# Side-chain chemistry at a nanobody interface with RecU

RecU from Bacillaceae is a Holliday junction resolvase, an enzyme that cuts four-way DNA junctions. The site considered here is mostly helical, with acidic side chains lying beside hydrophobic patches.

Target sequence: MTVSYGKRGMALEQGIIHTNSTYRAQGIAIVDKIPTPWRVYYDKRSNRSQATPLEKSTVDFSGTIRGGRSIHFEAKSTQNKTSFPLKNVSDHQVDYLSYVHCLGAISFFIIEFETLNERYLVPIDFIVACWERMKQGGRKSIAINELRENSWLIPTTNVYCDYLSIVFKHLWE

The binder is a nanobody (VHH) of 113 residues, which starts as: EVQLVESGGGVVQPGGSLRLSCVASRINFSIYSMAWYRQTPGNQRDWLATITSRGIRTYADSVKGRFTVSRDNAKNTVYLQMNSLRPEDTALYYCRDLYRNYWGQGTLVTVSS

In silico complex, binder last:
């Protein structure tokens, strides 16, 4: 089986994993990538065990930052230069990040525009507004100018994706 | 339990204006996105406007330019300013907490001469 879709998001994901290692070494956060769970069942007709992937009930990244507050986010990439298509987002991702936001957790998306080499920390409340607009028959994407006005550019440092600098400055309170 | 109470509805002539209010209780209002909807008998609720916790506003095409959503977090209140009202704006107007799917009881707006 040829792998094609996974390659587009792997650089961002790996960069975040490396960034998270640095945060852990600095003692400011533990943030982990959450694996896909599996359901195992016994098929009486075949007398064999079978495994199927469960629908993921959480997001790609979760953890705790200094001060004890929890953090949850998804990471998405696009090669589009002008907009981020919402087809790349699922109901479960929006629902989970909205729910933990209601509990007081820090939740967001990281959206990368690959060809621009720009990464944005996009608060879940803005995602919810765009999601509702789409569900009501409106635009099915987020324009990059909307992202620039309603989210924060994540700095490029010696750490690939320094998203906690944005969190502490703008979301911590 | 969360309560959302809409007010400010009434009877108004075409071309007139009304300001609706929605007061939220028992939640930390400042971290939630809120939305306005309206409903006529026998129909689904139509989304009108959303305002995020940071004050970002989005509108349905049918009301863009005529309606303005705003919020006052200190008062746990979201507003809908409705201008240039038309008879087709006659409906029961609701506010909604987008995260928890809580709805208010609604406030009636009637636009007639």

Residues are numbered sequentially along each chain, so the positions do not follow an antibody numbering scheme. All structures, and all verdicts on whether an edit strengthens, weakens or maintains binding, are computed rather than measured.

In the starting model, the binder's CDR1 meets target H101 and C102, CDR2 gathers around target D125, and CDR3 reaches from target S98 to target E132. Binder framework residues Y37 and W47 also take part. Each trial edits the template, meaning the best design so far, and is judged against it.

## 1. S33R

Binder S33, in CDR1, only grazes target D125. Replacing it with arginine is predicted to impair binding, and the starting design remains the template. The variant has no reliable modelled pose, so its contacts are unknown. A positive charge near an aspartate looks attractive, but there may be too little room here for such a long side chain.

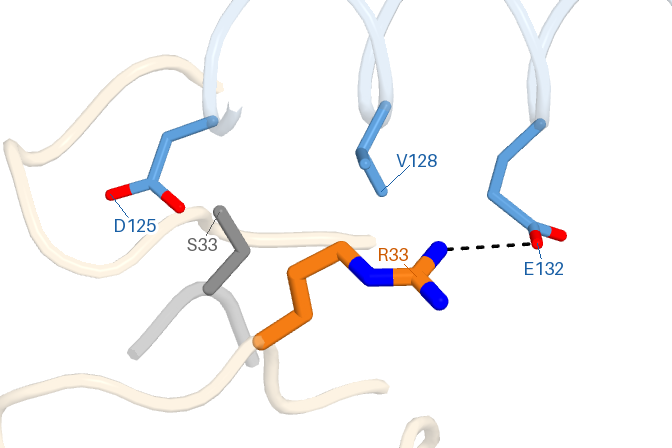
S33R near target D125, V128 and E132, with the old side chain in gray, the new one in orange and target residues in blue. Only one of the repeated predictions is pictured each time, with dashes for its possible hydrogen bonds; the description keeps to bonds found in a majority of the models.

## 2. R96Y

In CDR3, binder R96 forms a salt bridge with target E132, and this edit substitutes tyrosine. The predicted effect is negative, so R96 stays. No dependable arrangement of the complex emerges. Tyrosine can donate a hydrogen bond but is neutral, which makes the loss of charge pairing a likely cause.

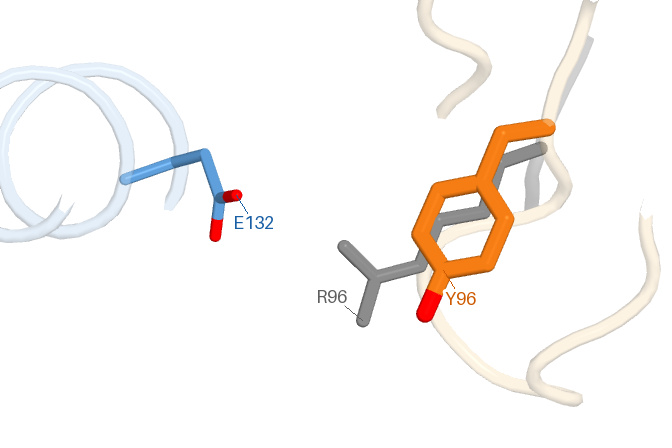
R96Y shown with target E132.

## 3. Y99R

Arginine replaces binder Y99, a CDR3 residue that rests against target S98, H101, C102, D125 and V128. The variant is inferior by the score and is set aside. Its placement on the target is uncertain. The broad aromatic ring probably covers this partly nonpolar surface better than a flexible, charged chain can.

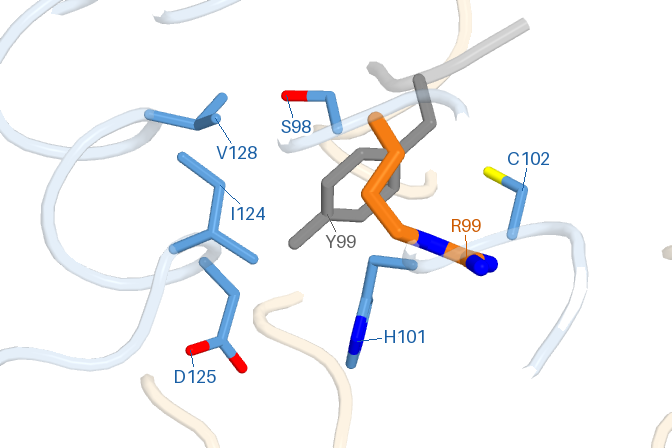
Binder edit Y99R among target S98, H101, C102, D125 and V128.

## 4. R96D

This edit reverses the charge of binder R96, the salt-bridge partner of target E132. Aspartate is predicted to impair binding, leaving the template unchanged. There is no trustworthy pose to inspect, but a short acidic side chain cannot recreate the bridge and may repel the glutamate.

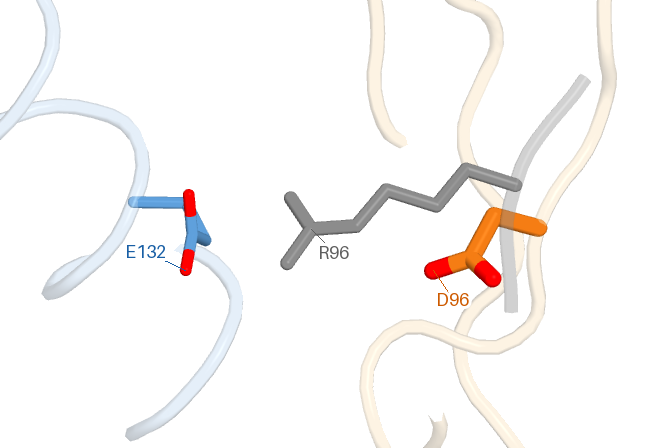
The R96D edit and target E132.

## 5. R54F

Binder R54, in CDR2, lies against target P123 and W152 and makes a salt bridge with target D125. With phenylalanine in its place, the predicted effect is negative and the edit is dropped. The new contacts cannot be assigned with confidence. A ring could in principle suit proline and tryptophan, but any such packing seems not to repay the lost ionic contact.

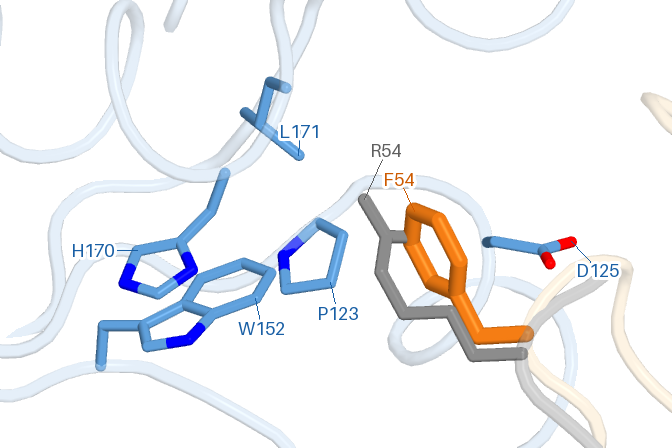
R54F with target P123, D125, W152, H170 and L171.

## 6. R96E

Glutamate, one methylene longer than aspartate, now replaces binder R96 opposite its partner, target E132. This design is far inferior by the score and is discarded. It too lacks a credible pose. The longer acid may bring like charges closer together, and the tyrosine, aspartate and glutamate results all fit a preference for positive charge here.

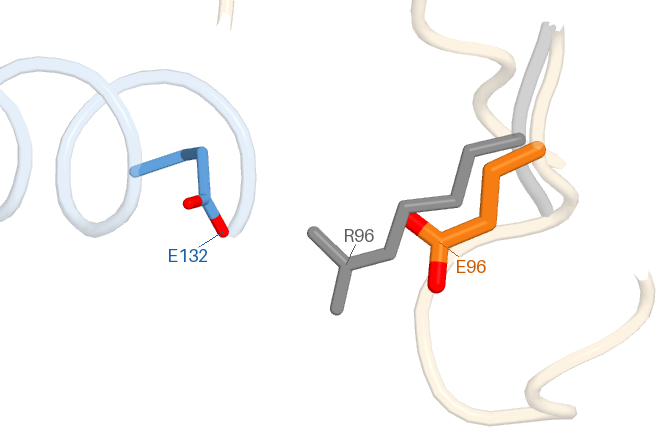
R96E drawn beside target E132.

## 7. S53H

Binder S53, in CDR2, hydrogen-bonds to target D125 through both backbone and side chain. Changing it to histidine is predicted to impair binding, so serine is retained. The model does not settle on a binding geometry. A plausible explanation is that the imidazole ring crowds a turn that sits close to the aspartate.

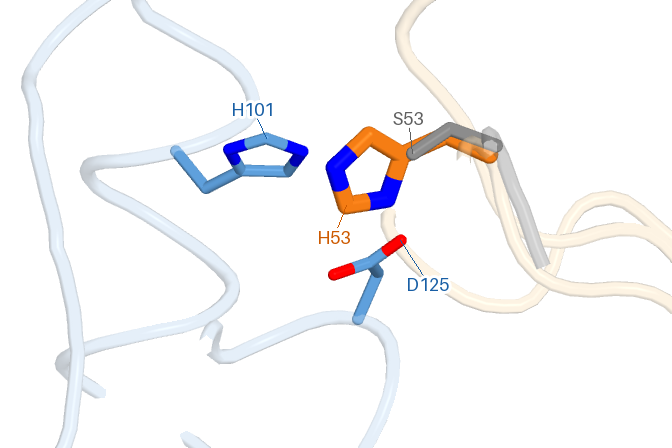
S53H laid onto the earlier design's pose, with target H101 and D125.

## 8. S33K

Lysine takes the place of binder S33, which has only marginal contact with target D125. The predicted effect is strongly negative, and the template stands. Again the complex cannot be modelled reliably. Taken with S33R, the result suggests that long, positive side chains fit poorly here despite the nearby acid.

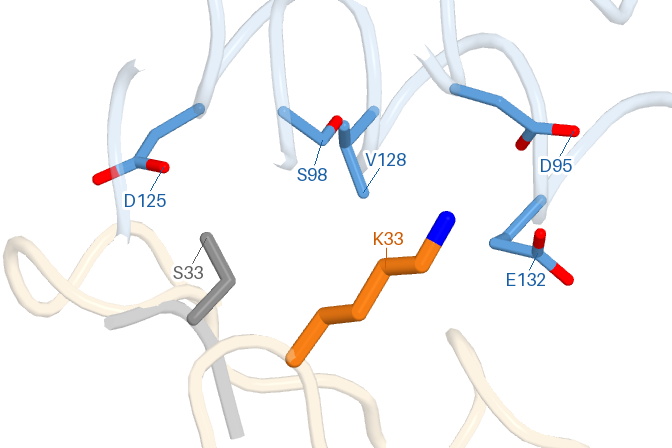
S33K among target D95, S98, D125, V128 and E132.

## 9. R54K

This edit keeps the positive charge of binder R54, which pairs with target D125 and leans on target P123 and W152. Lysine is inferior by the score and is not adopted. With the pose unresolved, the reason can only be inferred. Charge alone appears insufficient, perhaps because arginine's flat guanidinium group offers a hydrogen-bond geometry and a packing surface that lysine lacks.

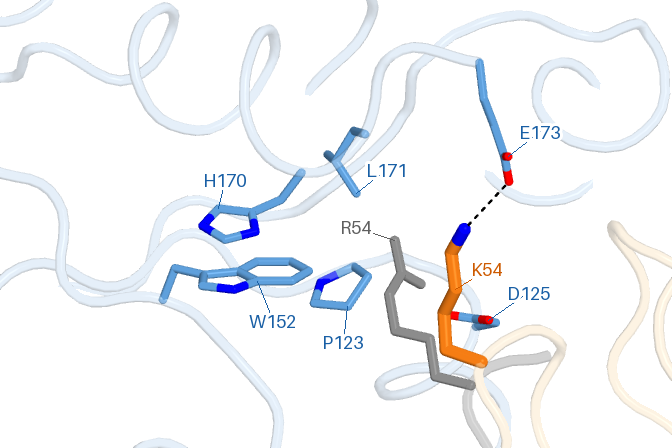
R54K and surrounding target residues, including P123, D125, W152 and E173.

## 10. R100L

Binder R100, in CDR3, touches target C102 and has no salt bridge. Substituting leucine is predicted to improve binding, and R100L enters the template.

L100 sits against the target's Y99, which is distinct from the binder's own Y99. Contacts also shift in CDR2: binder T52 gains a hydrogen bond to target D125, and binder R54 adds a backbone hydrogen bond and packing with the same aspartate. A compact hydrophobic residue probably suits this patch better than an unpaired charge, although the CDR2 adjustments may contribute.

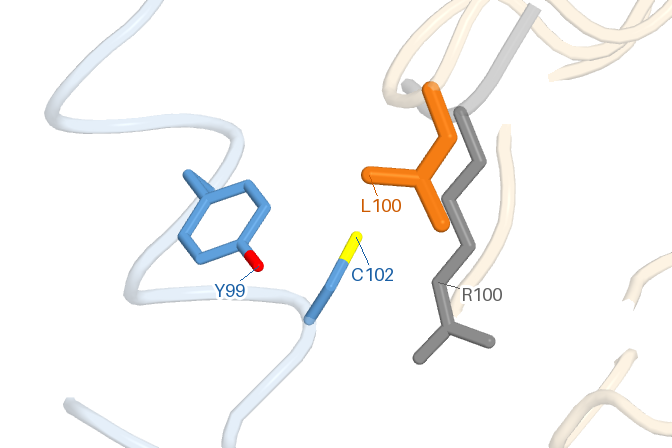
R100L with target Y99 and C102.

## 11. R54Y

In the new template, binder R54 contacts target P123 and holds target D125 through packing, a backbone hydrogen bond and a salt bridge. Tyrosine here is predicted to impair binding severely, so arginine remains. No convincing pose is found. As with phenylalanine and lysine, the replacement seems unable to supply arginine's combination of charge and shape.

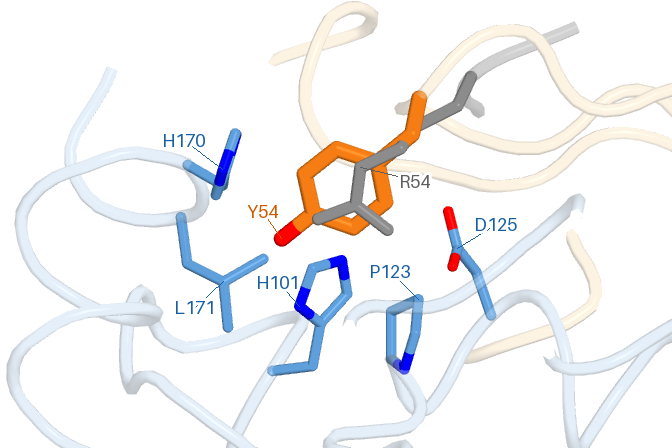
R54Y near target H101, P123, D125, H170 and L171.

## 12. Y99L

Leucine is tried in place of binder Y99, whose ring now covers target S98, H101, C102 and V128. The predicted effect is negative, and tyrosine is kept.

L99 still meets target S98 and C102 and picks up target Y99, but it no longer reaches H101 or V128. Hydrophobicity alone therefore seems inadequate. Both this edit and Y99R point to the value of a broad ring that spans the patch.

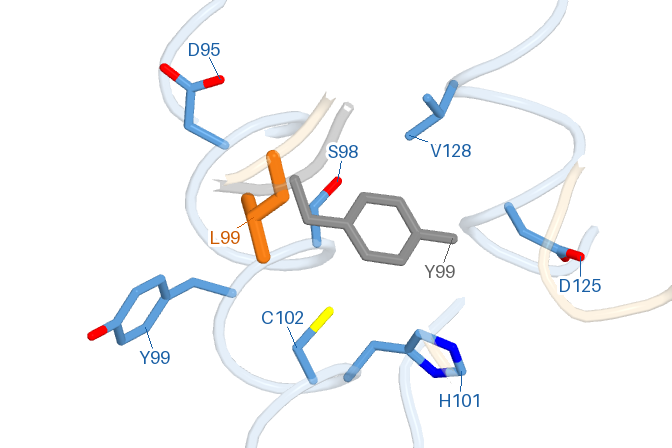
Binder edit Y99L with target S98, Y99, H101, C102 and V128.

## 13. L98V

Binder L98, in CDR3, nestles against target V128 and E132, and the edit shortens it to valine. By the score, the variant is much inferior, so L98 is preserved. Its bound position is too uncertain to interpret. Valine branches closer to the backbone, so it may fall short of the target or distort the loop that also carries binder R96 and Y99.

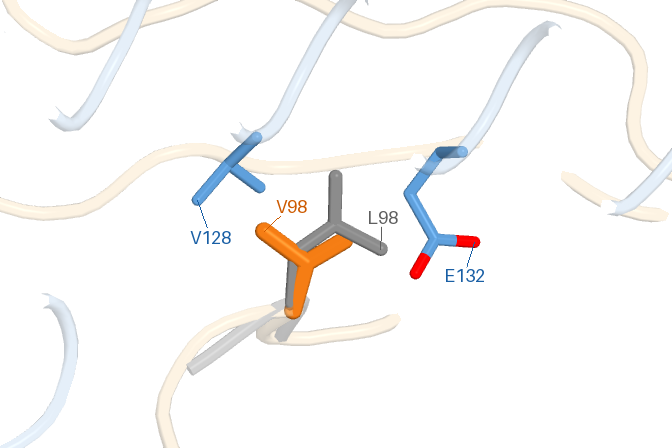
L98V beside target V128 and E132.

## 14. S33T

Threonine adds a methyl group to binder S33, which still only brushes target D125. The predicted effect is strongly positive, and the template now carries S33T+R100L.

T33 makes just glancing contact with target D125 and V128. Elsewhere, binder I31 gains packing against target H101, and binder L100 against target C102. Target D125 loses a hydrogen bond from binder S53 and the backbone hydrogen bond with binder R54.

These contacts do not readily explain so large a gain. The methyl group may fill a small gap or steady CDR1, in a space where arginine and lysine would be too long.

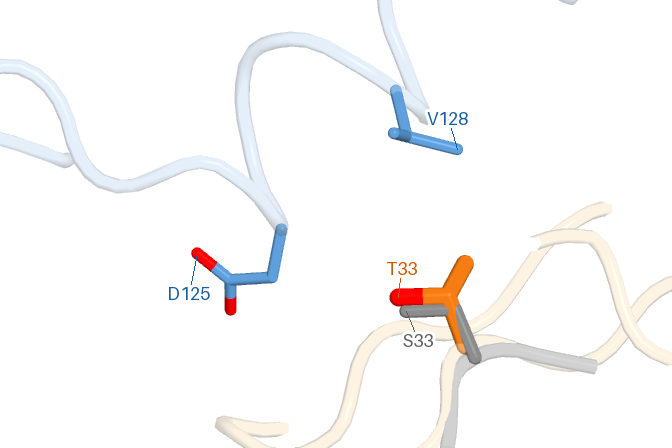
S33T with target D125 and V128.

## 15. I56Y

Binder I56, in CDR2, lies on target F126 and N150 and is changed to tyrosine. The variant is superior by the score, so I56Y joins the template.

Y56 keeps those contacts, extends its packing to target A129 and E146, and hydrogen-bonds to target R133 and E146. Nearby, binder S53 regains its hydrogen bond to target D125, while binder T52 loses its own. Tyrosine probably suits this mixed surface because its ring covers the nonpolar part and its hydroxyl reaches the charged rim.

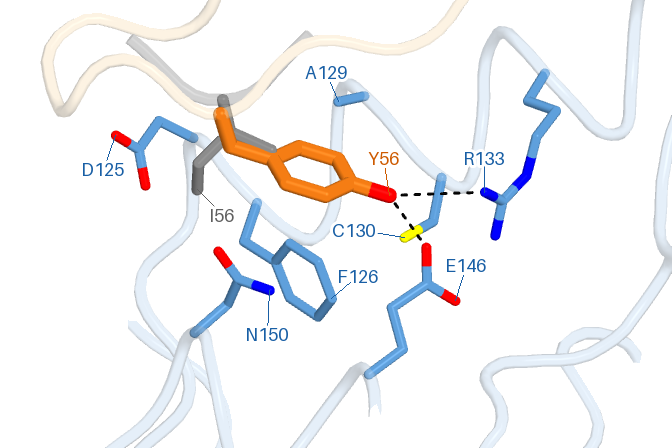
I56Y among target F126, A129, R133, E146 and N150.

## The final design

The best design overall is S33T+I56Y+R100L. It is far superior to the start by the score, and its interface is predicted with confidence.

Final sequence: EVQLVESGGGVVQPGGSLRLSCVASRINFSIYTMAWYRQTPGNQRDWLATITSRGYRTYADSVKGRFTVSRDNAKNTVYLQMNSLRPEDTALYYCRDLYLNYWGQGTLVTVSS

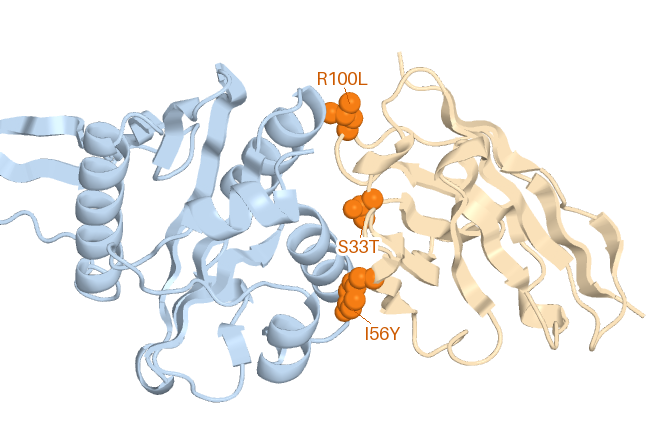
The whole final complex, with the target in pale blue, the binder in pale orange and the side chains that differ from the start as orange spheres.

## What RecU wants from a binder

The predictions favor arginine opposite the site's central acids, with binder R54 facing target D125 and binder R96 facing target E132. A small polar residue at binder position 53 supports the contact with D125. Binder I31, Y32, Y37, W47, T50, T52 and T58 also contact the target in the final model, but their preferences are untested.

On the nonpolar surfaces, the favored side chains match in shape as well as chemistry. Binder L98 reaches target V128, the ring of binder Y99 spans from target S98 to V128, and binder L100 covers target Y99 and C102. At binder position 56, tyrosine combines packing with hydrogen bonds to target R133 and E146. At position 33, the small, branched threonine is preferred even though it makes little direct contact.

The predictions argue against long positive side chains at binder position 33, histidine at 53, aromatics or lysine at 54, acids or tyrosine at 96, and loss of the ring at 99. Seemingly conservative edits deserve particular care, since R54K and L98V are predicted to impair binding while S33T is predicted to improve it greatly.